# Changing a minibinder against a BMC domain-containing protein

Target sequence: MKGEQIMARTVGIIESRSLVDLMEATDRASKSADVRFVRYERIGEGRVATVMEGDIANLQIALEAARNGHHENGISTRLLTNVDPGLLGVFGLPGGKPWRW

Starting binder sequence: SESVEELAKEIVKLAKEKNAKRKSYEKIYEGMKGLSPDEAKELIELLKKEMKKVSKKDGKFIRFIIHLIKYEFLLGEGNKDAIDEFFAEFLASQ

This is the structural model for those sequences.
């Protein structure tokens, strides 16, 4: 189990209550650095999110671009390191396992 | 259909723009909301073809839009509740 994700994965999360804001933020992020779109999620209570993958440095650049013009009003971002294998499976990332608990 | 082809062209144009304006995102959002399931499937196929013609950099936004159409406008709820639960818990633990 542990050997299957020796190289821990890092993901960036862009969250909003507006799908239009999320589209704009995701586009800015993807254009600003070498990061890869992983998936879109509806995360409850009217919130929507984009999951991205890349090197930590590239994700930091991308997430800053996503927040540009939206900091206080519509876009929340988070950088997640050493993502658990179960969660990688939910995101569909390499090295993850589907729901096998 | 012609309206789906026009929407695909708008999405590709937006994917190539360096400093796209919010109104451009609003326009494609409103267009996607109006699609029937068959039109949404048609749009996905057109966008997949366009991804092969554009740079990998420009294709990132198109890939995101394809996923959005599948899971928000066409399929809706899939495993959404289970994924939402894991996603929310993961964010809260950070």
């Amino acid at each position: 189990m542990k050997g299957e994700q020796i190289m821990a994965r890092t993901v960036g999360i862009i969250e909003s209550r507006s799908l239009v804001d999320l589209m704009e933020a995701t586009d800015r992020a993807s254009k600003s650095a070498d990061v890869r779109f992983v998936r879109y999620e509806r995360i409850g209570e009217g919130r929507v999110a984009t999951v991205m993958e890349g090197d930590i440095a590239n994700l930091q650049i991308a997430l800053e671009a996503a927040r540009n013009g939206h900091h206080e009003n519509g876009i929340s971002t988070r950088l997640l390191t050493n993502v658990d294998p179960g969660l990688l499976g939910v995101f569909g990332l390499p090295g993850g396992k589907p729901w096998r608990w | 259909s012609e309206s789906v082809e026009e929407l695909a062209k708008e999405i590709v144009k937006l994917a190539k723009e360096k400093n796209a304006k919010r109104k451009s995102y609003e326009k494609i959002y409103e267009g996607m909301k109006g699609l029937s399931p068959d039109e949404a499937k048609e749009l996905i196929e057109l966008l997949k073809k366009e991804m092969k013609k554009v740079s990998k950099k420009d294709g990132k936004f198109i890939r995101f839009i394809i996923h959005l159409i599948k899971y928000e406008f066409l399929l809706g709820e899939g495993n959404k509740d289970a994924i939402d639960e894991f996603f929310a818990e993961f964010l809260a633990s950070q």

All structures and effects on binding here are computed predictions, not measurements.

## Candidate 1: p.Arg63Lys, p.Phe64Lys

The binder bearing p.Arg63Lys and p.Phe64Lys is predicted to perform far worse than the starting design, which is kept. Originally, both helix 4 residues rest against target Phe37, and binder Phe64 also covers target Met23 and Thr26. The candidate has no reliable placement on the target, plausibly because a charge suits this largely nonpolar patch poorly.

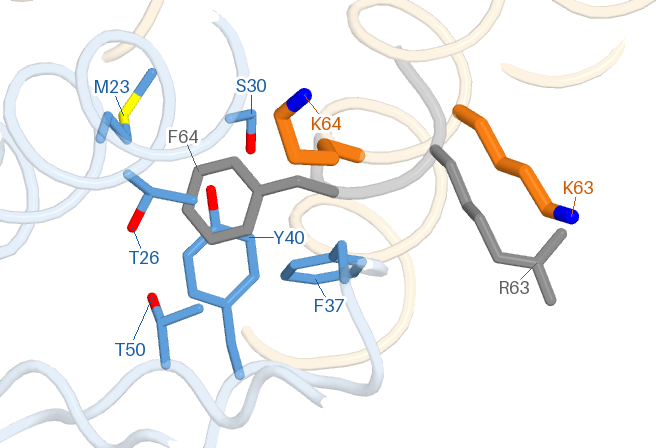
Changes p.Phe64Lys and p.Arg63Lys, with old side chains gray, new ones orange, and target residues including Met23, Thr26 and Phe37 blue. Throughout, dashed lines are the polar contacts of just the one model drawn; only those that persist from model to model count as bonds in the text.

## Candidate 2: p.Leu14Phe, p.Glu17Arg

For p.Leu14Phe and p.Glu17Arg, the predicted outcome is a large loss of affinity. Binder Leu14 in helix 1 and Glu17 in the following loop each make a backbone hydrogen bond to target Lys31. The arginine keeps its bond, but the phenylalanine only grazes target Asp27 and Lys31, and binder Tyr29 leaves target Met23. The bulky ring may unsettle this edge of the interface.

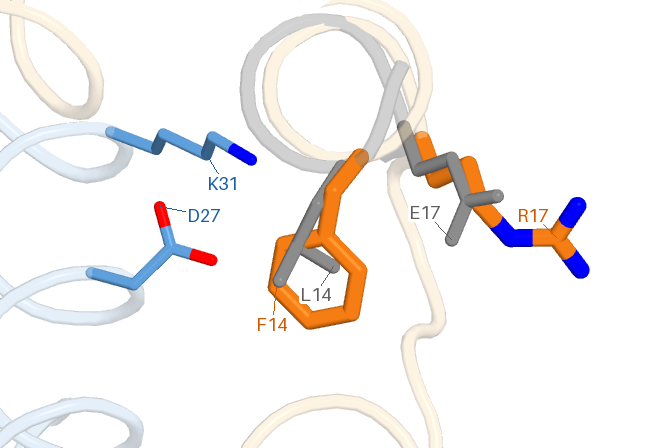
Changes p.Leu14Phe and p.Glu17Arg beside target Asp27 and Lys31.

## Candidate 3: p.Tyr29Phe, p.Arg63Lys, p.Phe64Arg, p.Leu68Ile

The computed verdict on p.Tyr29Phe, p.Arg63Lys, p.Phe64Arg and p.Leu68Ile is greatly reduced binding. Binder Phe29 preserves the tyrosine's packing, but Lys63 loses target Phe37 and Ile68 loses target Leu19. Binder Arg64 gives up target Met23 while gaining a salt bridge to Asp27 and a hydrogen bond to Ser30. These polar links apparently cannot make up for the lost nonpolar packing.

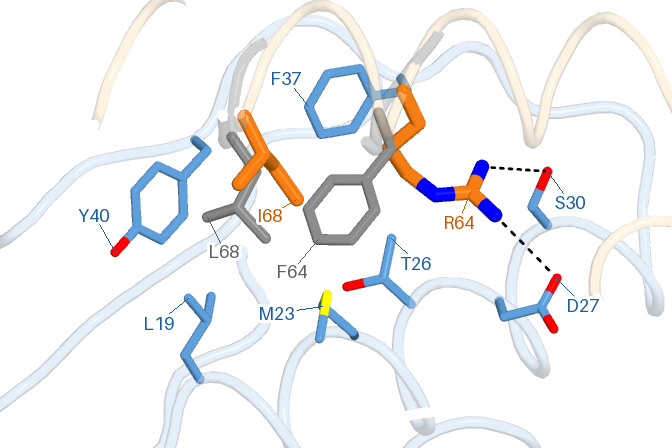
Changes p.Phe64Arg and p.Leu68Ile with target Leu19, Met23, Asp27 and Ser30.

## Candidate 4: p.Ile28Glu, p.His67Lys, p.Phe87Leu, p.Phe90Val

Predicted binding for p.Ile28Glu, p.His67Lys, p.Phe87Leu and p.Phe90Val shows a large decrease. Beforehand, binder Ile28 touches target Met23, binder His67 touches target Phe37, and the two helix 5 phenylalanines cover target Ile13, Ile43, Ala49 and Leu80. No dependable complex emerges afterward. Putting a carboxylate against methionine is one possible cost among several.

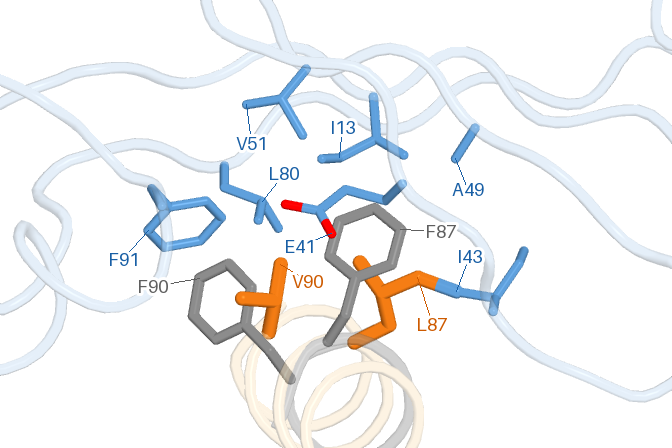
Changes p.Phe87Leu and p.Phe90Val with target Ile13, Ile43, Ala49 and Leu80.

## Candidate 5: p.Ile28Phe, p.Phe64Tyr

With p.Ile28Phe and p.Phe64Tyr, the binder is expected to bind much as before, and neither change is kept. Binder Phe28 still meets target Met23. Binder Tyr64 retains the old ring's contacts and adds a hydrogen bond to target Thr50, while binder Arg63 leaves target Phe37. Both altered positions seem to tolerate a substitute that preserves nonpolar surface.

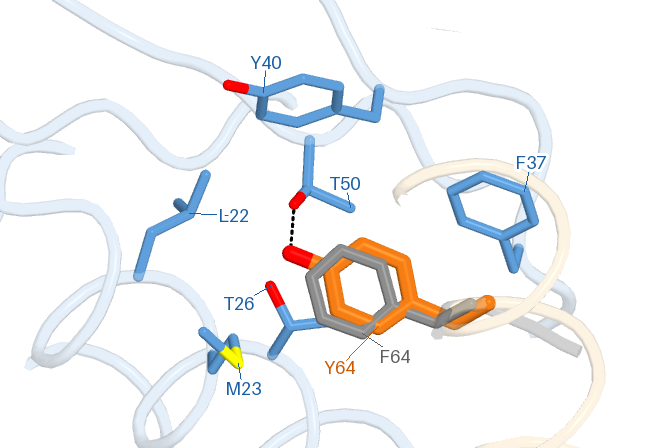
Change p.Phe64Tyr among target Met23, Thr26, Phe37 and Thr50.

## Candidate 6: p.Arg22Ile, p.Lys60Leu, p.Arg63Leu, p.Glu72Trp

The binder bearing p.Arg22Ile, p.Lys60Leu, p.Arg63Leu and p.Glu72Trp falls far below the best design so far in predicted binding. Binder Arg22 ordinarily forms salt bridges with target Asp21 and Glu24, as binder Glu72 does with target Arg42. Binder Lys60 donates hydrogen bonds to the target backbone at Ser30, Ala33 and Val35. The hydrophobic replacements cannot reproduce this network, which may explain why the candidate finds no convincing position.

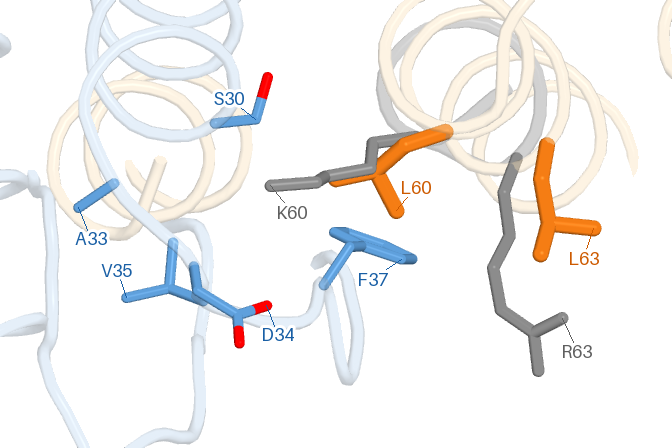
Changes p.Lys60Leu and p.Arg63Leu overlaid on the earlier pose, with target Ser30, Ala33, Val35 and Phe37.

## Candidate 7: p.Ala20His, p.His67Tyr, p.Leu68Asp, p.Leu91Glu

For p.Ala20His, p.His67Tyr, p.Leu68Asp and p.Leu91Glu, the prediction is a severe loss of affinity. Binder Ala20 has no stable contact to lose, while His67 and Leu91 lie against target Phe37 and Arg78, respectively. The new arrangement is uncertain, but binder Asp68 is a likely liability, placing charge where leucine fits against target Leu19, Met23 and Tyr40.

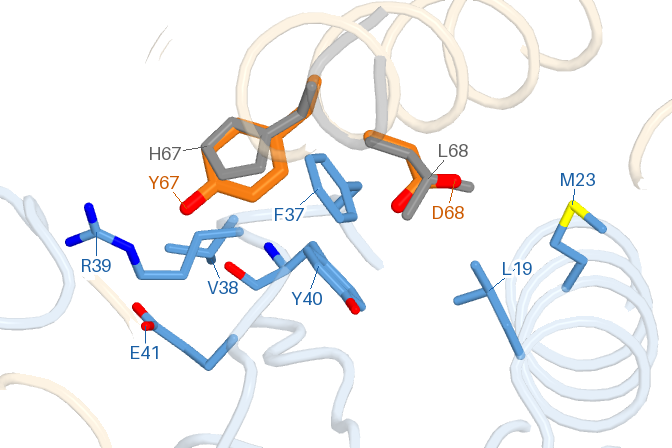
Changes p.His67Tyr and p.Leu68Asp overlaid on the earlier pose, with target Leu19, Met23, Phe37 and Tyr40.

## Candidate 8: p.Lys18Pro, p.Phe87Gln

The computed verdict on p.Lys18Pro and p.Phe87Gln is improved binding, and both are carried forward. In the binder's loop, Lys18 has no lasting contact and Pro18 merely brushes target Lys31. The binder shifts, and its position 87 trades packing on target Ile13, Ile43 and Ala49 for a faint touch on Arg39. These contacts do not explain the gain, though proline may usefully stiffen the loop.

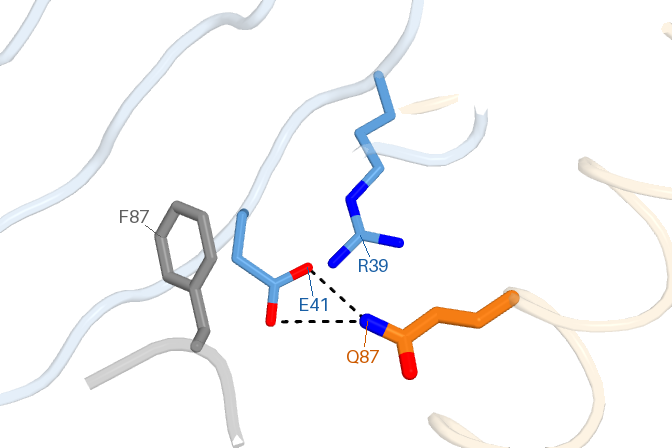
Change p.Phe87Gln near target Arg39 and Glu41, with the old binder overlaid on the new pose.

## Candidate 9: p.Tyr25Asp, p.Glu26Ile

Predicted binding for p.Tyr25Asp and p.Glu26Ile decreases sharply. In binder helix 2, Glu26 hardly reaches target Val20, whereas Tyr25 lies across target Met23, Glu24 and Asp27 and hydrogen-bonds to the last. The candidate cannot be placed reliably. Aspartate removes the ring and probably repels the target's two acidic residues.

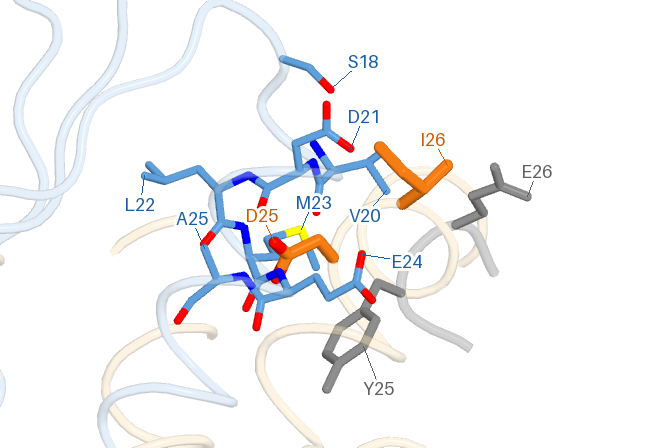
Changes p.Tyr25Asp and p.Glu26Ile overlaid on the earlier pose, with target Val20, Met23 and Glu24.

## Candidate 10: p.His67Val, p.Leu68Met, p.Tyr71Lys, p.Leu91Met

With p.His67Val, p.Leu68Met, p.Tyr71Lys and p.Leu91Met, expected binding stays about level, so none is adopted. Binder Val67 keeps target Phe37 but loses Arg39 and Tyr40, while binder Met68 preserves all of leucine's partners and Met91 makes little contact. Binder Lys71 stays on target Tyr40 and gains a salt bridge to Glu41, an attraction perhaps offset by nearby target Arg39.

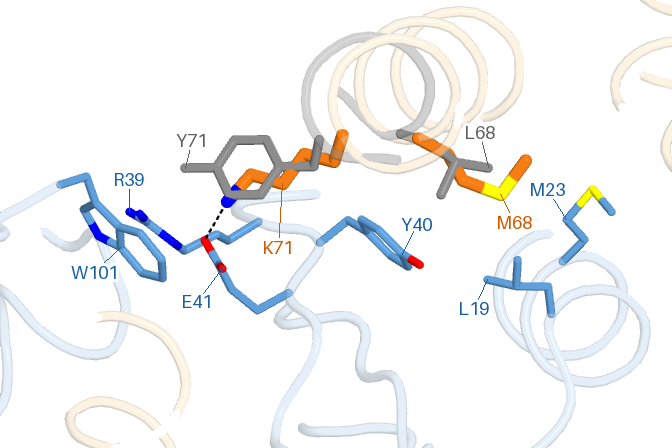
Changes p.Leu68Met and p.Tyr71Lys with target Leu19, Met23, Arg39, Tyr40 and Glu41.

## Candidate 11: p.Pro18Gln, p.Tyr25Asn, p.Phe64Tyr, p.Ala92Thr

The binder bearing p.Pro18Gln, p.Tyr25Asn, p.Phe64Tyr and p.Ala92Thr is predicted to trail the best design so far by a wide margin. No trustworthy complex results. Binder Pro18 and Ala92 have little or no contact to lose, and Tyr64 is tolerated in candidate 5. Suspicion therefore falls on removing the Tyr25 ring from the target helix, although losing the proline could also matter.

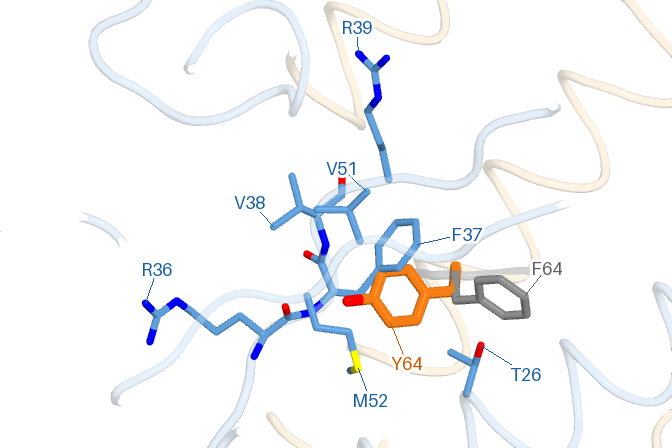
Change p.Phe64Tyr overlaid on the earlier pose, with target Thr26 and Phe37.

## Candidate 12: p.Glu17Gln, p.Ile28Leu, p.Glu72Ala, p.Phe90His

For p.Glu17Gln, p.Ile28Leu, p.Glu72Ala and p.Phe90His, the prediction is essentially unchanged affinity, and none is retained. Binder Gln17 keeps the backbone bond to target Lys31, Leu28 loosens from target Met23, and His90 abandons the target strand around Val38. Binder Ala72 still touches target Tyr40 but loses the hydrogen bond to it and the salt bridge to Arg42. Those polar links appear dispensable in this combination.

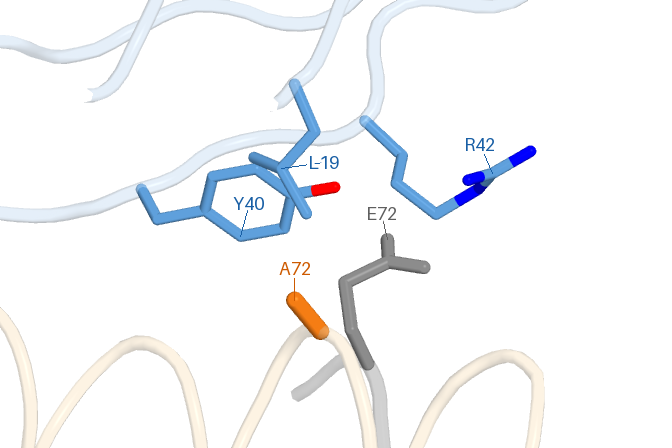
Change p.Glu72Ala beside target Leu19, Tyr40 and Arg42.

## Candidate 13: p.Leu14Glu, p.Tyr25Met, p.Leu68Ala, p.Glu72Asp

The computed verdict on p.Leu14Glu, p.Tyr25Met, p.Leu68Ala and p.Glu72Asp is reduced binding. Binder Glu14 gains a salt bridge to target Lys31 but sits near the like-charged Asp27, and binder Asp72 maintains glutamate's links. The likelier costs are that binder Met25 packs without hydrogen-bonding to target Asp27, and that the short Ala68 misses target Leu19 and Met23.

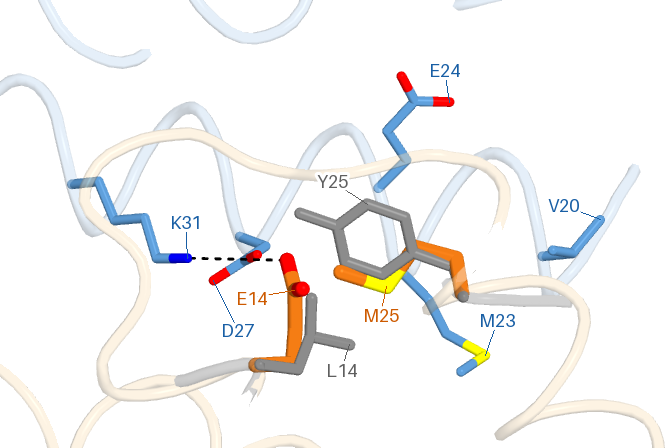
Changes p.Tyr25Met and p.Leu14Glu with target Met23, Glu24, Asp27 and Lys31.

## Candidate 14: p.Met32Phe, p.Glu72Ile, p.Phe73Trp, p.Gln94Val

Predicted binding for p.Met32Phe, p.Glu72Ile, p.Phe73Trp and p.Gln94Val drops steeply. Before the changes, binder Met32 rests on target Met23, binder Glu72 engages target Tyr40 and Arg42, and the other two residues scarcely reach the target. Larger rings at binder positions 32 and 73 might cause crowding, but without a credible new complex the cause remains open.

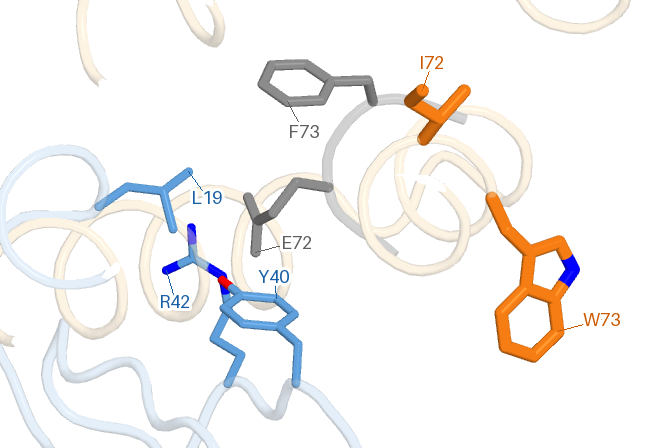
Changes p.Phe73Trp and p.Glu72Ile overlaid on the earlier pose, with target Leu19, Tyr40 and Arg42.

## Candidate 15: p.Tyr25His, p.Met32Ser, p.Gln87Leu, p.Leu91Met

With p.Tyr25His, p.Met32Ser, p.Gln87Leu and p.Leu91Met, the binder is expected to bind far less tightly. Its placement is unresolved. In helix 5, the original Gln87 skims target Arg39 and Leu91 meets target Gly92. Binder Tyr25 and Met32 both cover target Met23, so their smaller, more polar replacements may leave that methionine poorly enclosed.

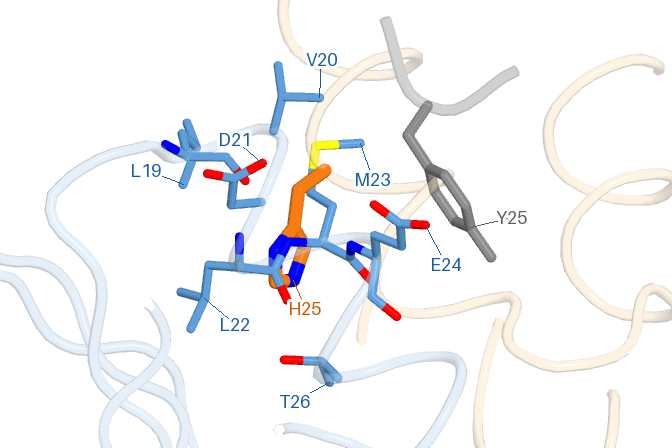
Change p.Tyr25His overlaid on the earlier pose, with target Val20, Met23 and Glu24.

## Candidate 16: p.Met32Leu, p.Phe61Asn, p.Leu68Ala, p.Glu72Tyr

The binder bearing p.Met32Leu, p.Phe61Asn, p.Leu68Ala and p.Glu72Tyr is predicted to do much worse than the best design so far. Binder Leu32 loses target Met23, and Asn61 exchanges target Asp27 for Lys31 and a hydrogen bond to Ser30. Binder Ala68 loses target Leu19, which binder Tyr72 now touches instead of target Tyr40 and Arg42. Thinner packing along the target helix probably contributes to the decline.

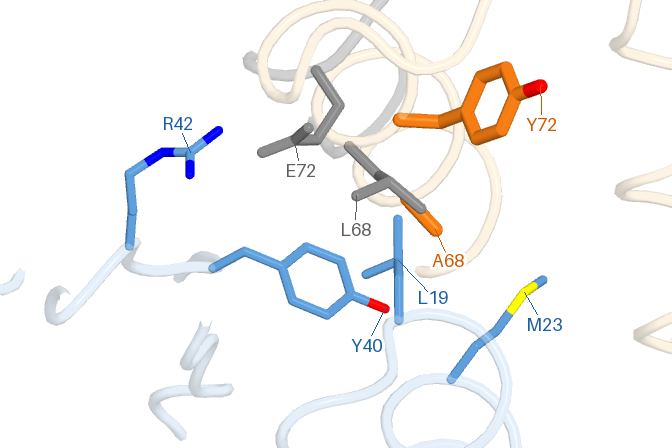
Changes p.Leu68Ala and p.Glu72Tyr with target Leu19, Met23, Tyr40 and Arg42.

## Candidate 17: p.Tyr25Phe, p.Phe64Leu

For p.Tyr25Phe and p.Phe64Leu, the predicted outcome is a loss of affinity. Binder Phe25 keeps the tyrosine's packing but has no hydroxyl to offer target Asp27. Binder Leu64 holds target Thr26 and Phe37 while losing Met23 and Tyr40. Both changes look conservative, yet each removes a specific interaction, and either could be responsible.

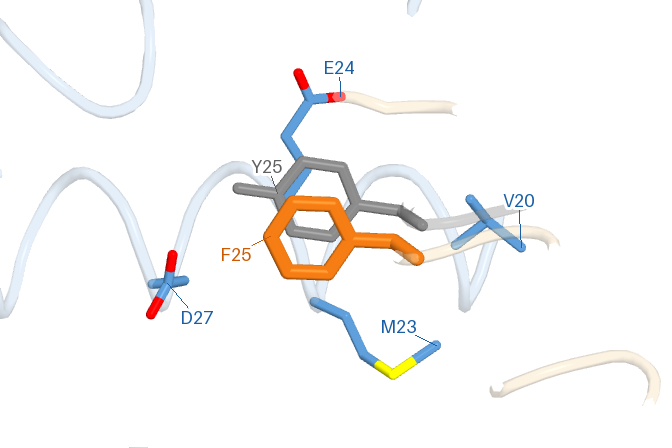
Change p.Tyr25Phe beside target Met23, Glu24 and Asp27.

## Candidate 18: p.Leu14Ile, p.Leu68Met, p.Leu75Met, p.Gly76Asn

The computed verdict on p.Leu14Ile, p.Leu68Met, p.Leu75Met and p.Gly76Asn is improved binding, and all four are carried forward. Binder Ile14 and Met68 preserve their predecessors' contacts. Helix 4 positions 75 and 76, previously without stable partners, now reach target Arg42: methionine packs against it and asparagine hydrogen-bonds to it.

As the binder shifts, its Tyr71 bonds to the backbone of that arginine, and its Tyr29 and Ile65 meet target Met23. The broader interface plausibly explains the gain, though no single change can be credited.

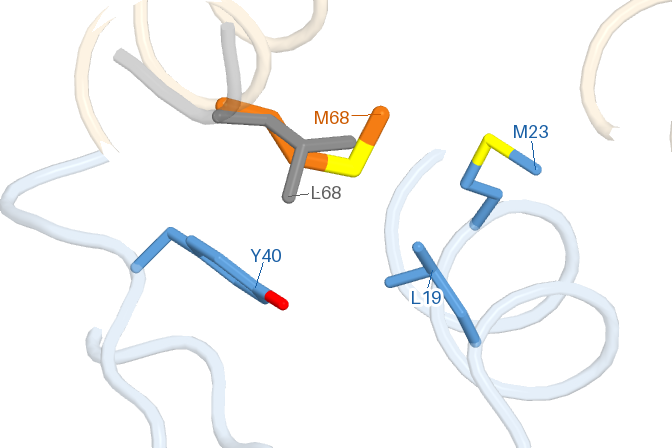
Change p.Leu68Met among target Leu19, Met23 and Tyr40.

## Candidate 19: p.Ile65Ala, p.Phe90Tyr

Predicted binding for p.Ile65Ala and p.Phe90Tyr is about the same, and neither is kept. Binder position 65 loses target Met23, as do binder Tyr29 and Met32. Position 90 moves from target Phe37 and Val38 to Ile13, Glu15, Ile43 and Arg78, hydrogen-bonding to the last. The new helix 5 contacts may balance the losses.

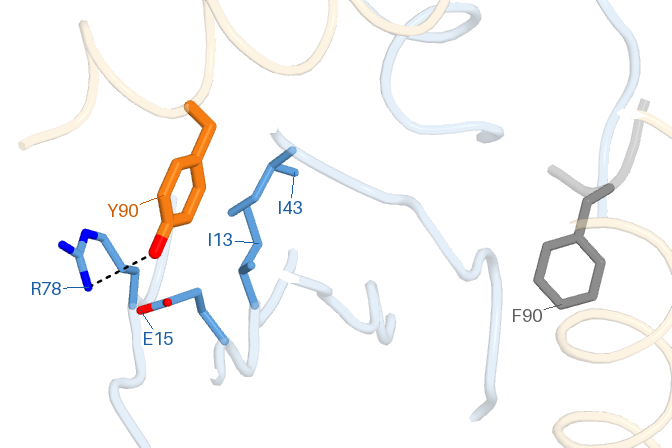
Change p.Phe90Tyr near target Ile13, Glu15, Ile43 and Arg78, with the old binder overlaid on the new pose.

## The resulting design

Candidate 18 is the best design overall and is predicted to bind better than the start. It carries p.Leu14Ile, p.Lys18Pro, p.Leu68Met, p.Leu75Met, p.Gly76Asn and p.Phe87Gln.

Final binder sequence: SESVEELAKEIVKIAKEPNAKRKSYEKIYEGMKGLSPDEAKELIELLKKEMKKVSKKDGKFIRFIIHMIKYEFLMNEGNKDAIDEFQAEFLASQ

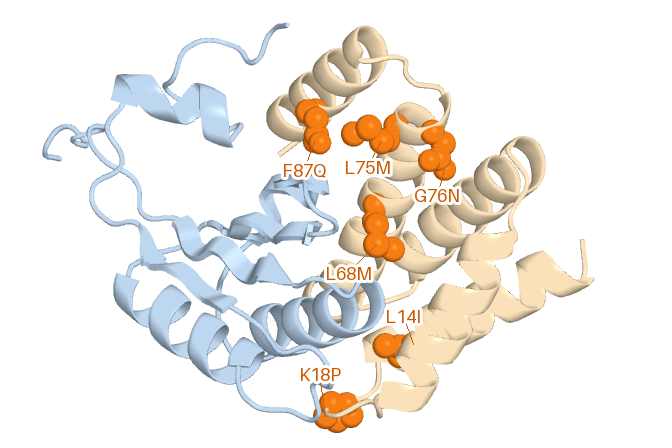
The final complex, with the target pale blue, the binder pale orange, and side chains that differ from the start as orange spheres.

## What this target wants from a binder

The predictions favor nonpolar packing from binder helices 2 and 4 over target Leu19, Met23, Phe37 and Tyr40. On the binder, that means an aromatic ring at 64, leucine or methionine at 68, methionine at 32, and hydrophobic support at 28 and 29. Tyrosine is favored at 25, where it both packs and hydrogen-bonds to target Asp27; every candidate replacing it fares worse.

Around this center, the favored design pairs binder Arg22 with target Asp21, binder Lys60 with the target backbone, and the binder backbone at 14 and 17 with target Lys31. Binder Tyr71, Glu72, Met75 and Asn76 surround target Arg42, although the glutamate's salt bridge appears optional. Helix 5 changes partners readily and offers less certain guidance.

The predictions argue against charge at binder positions 28, 64 and 68, smaller side chains at 25, 64 and 68, and wholesale replacement of the charged rim with hydrophobic residues. Because every candidate combines changes, these preferences for individual positions remain inferences.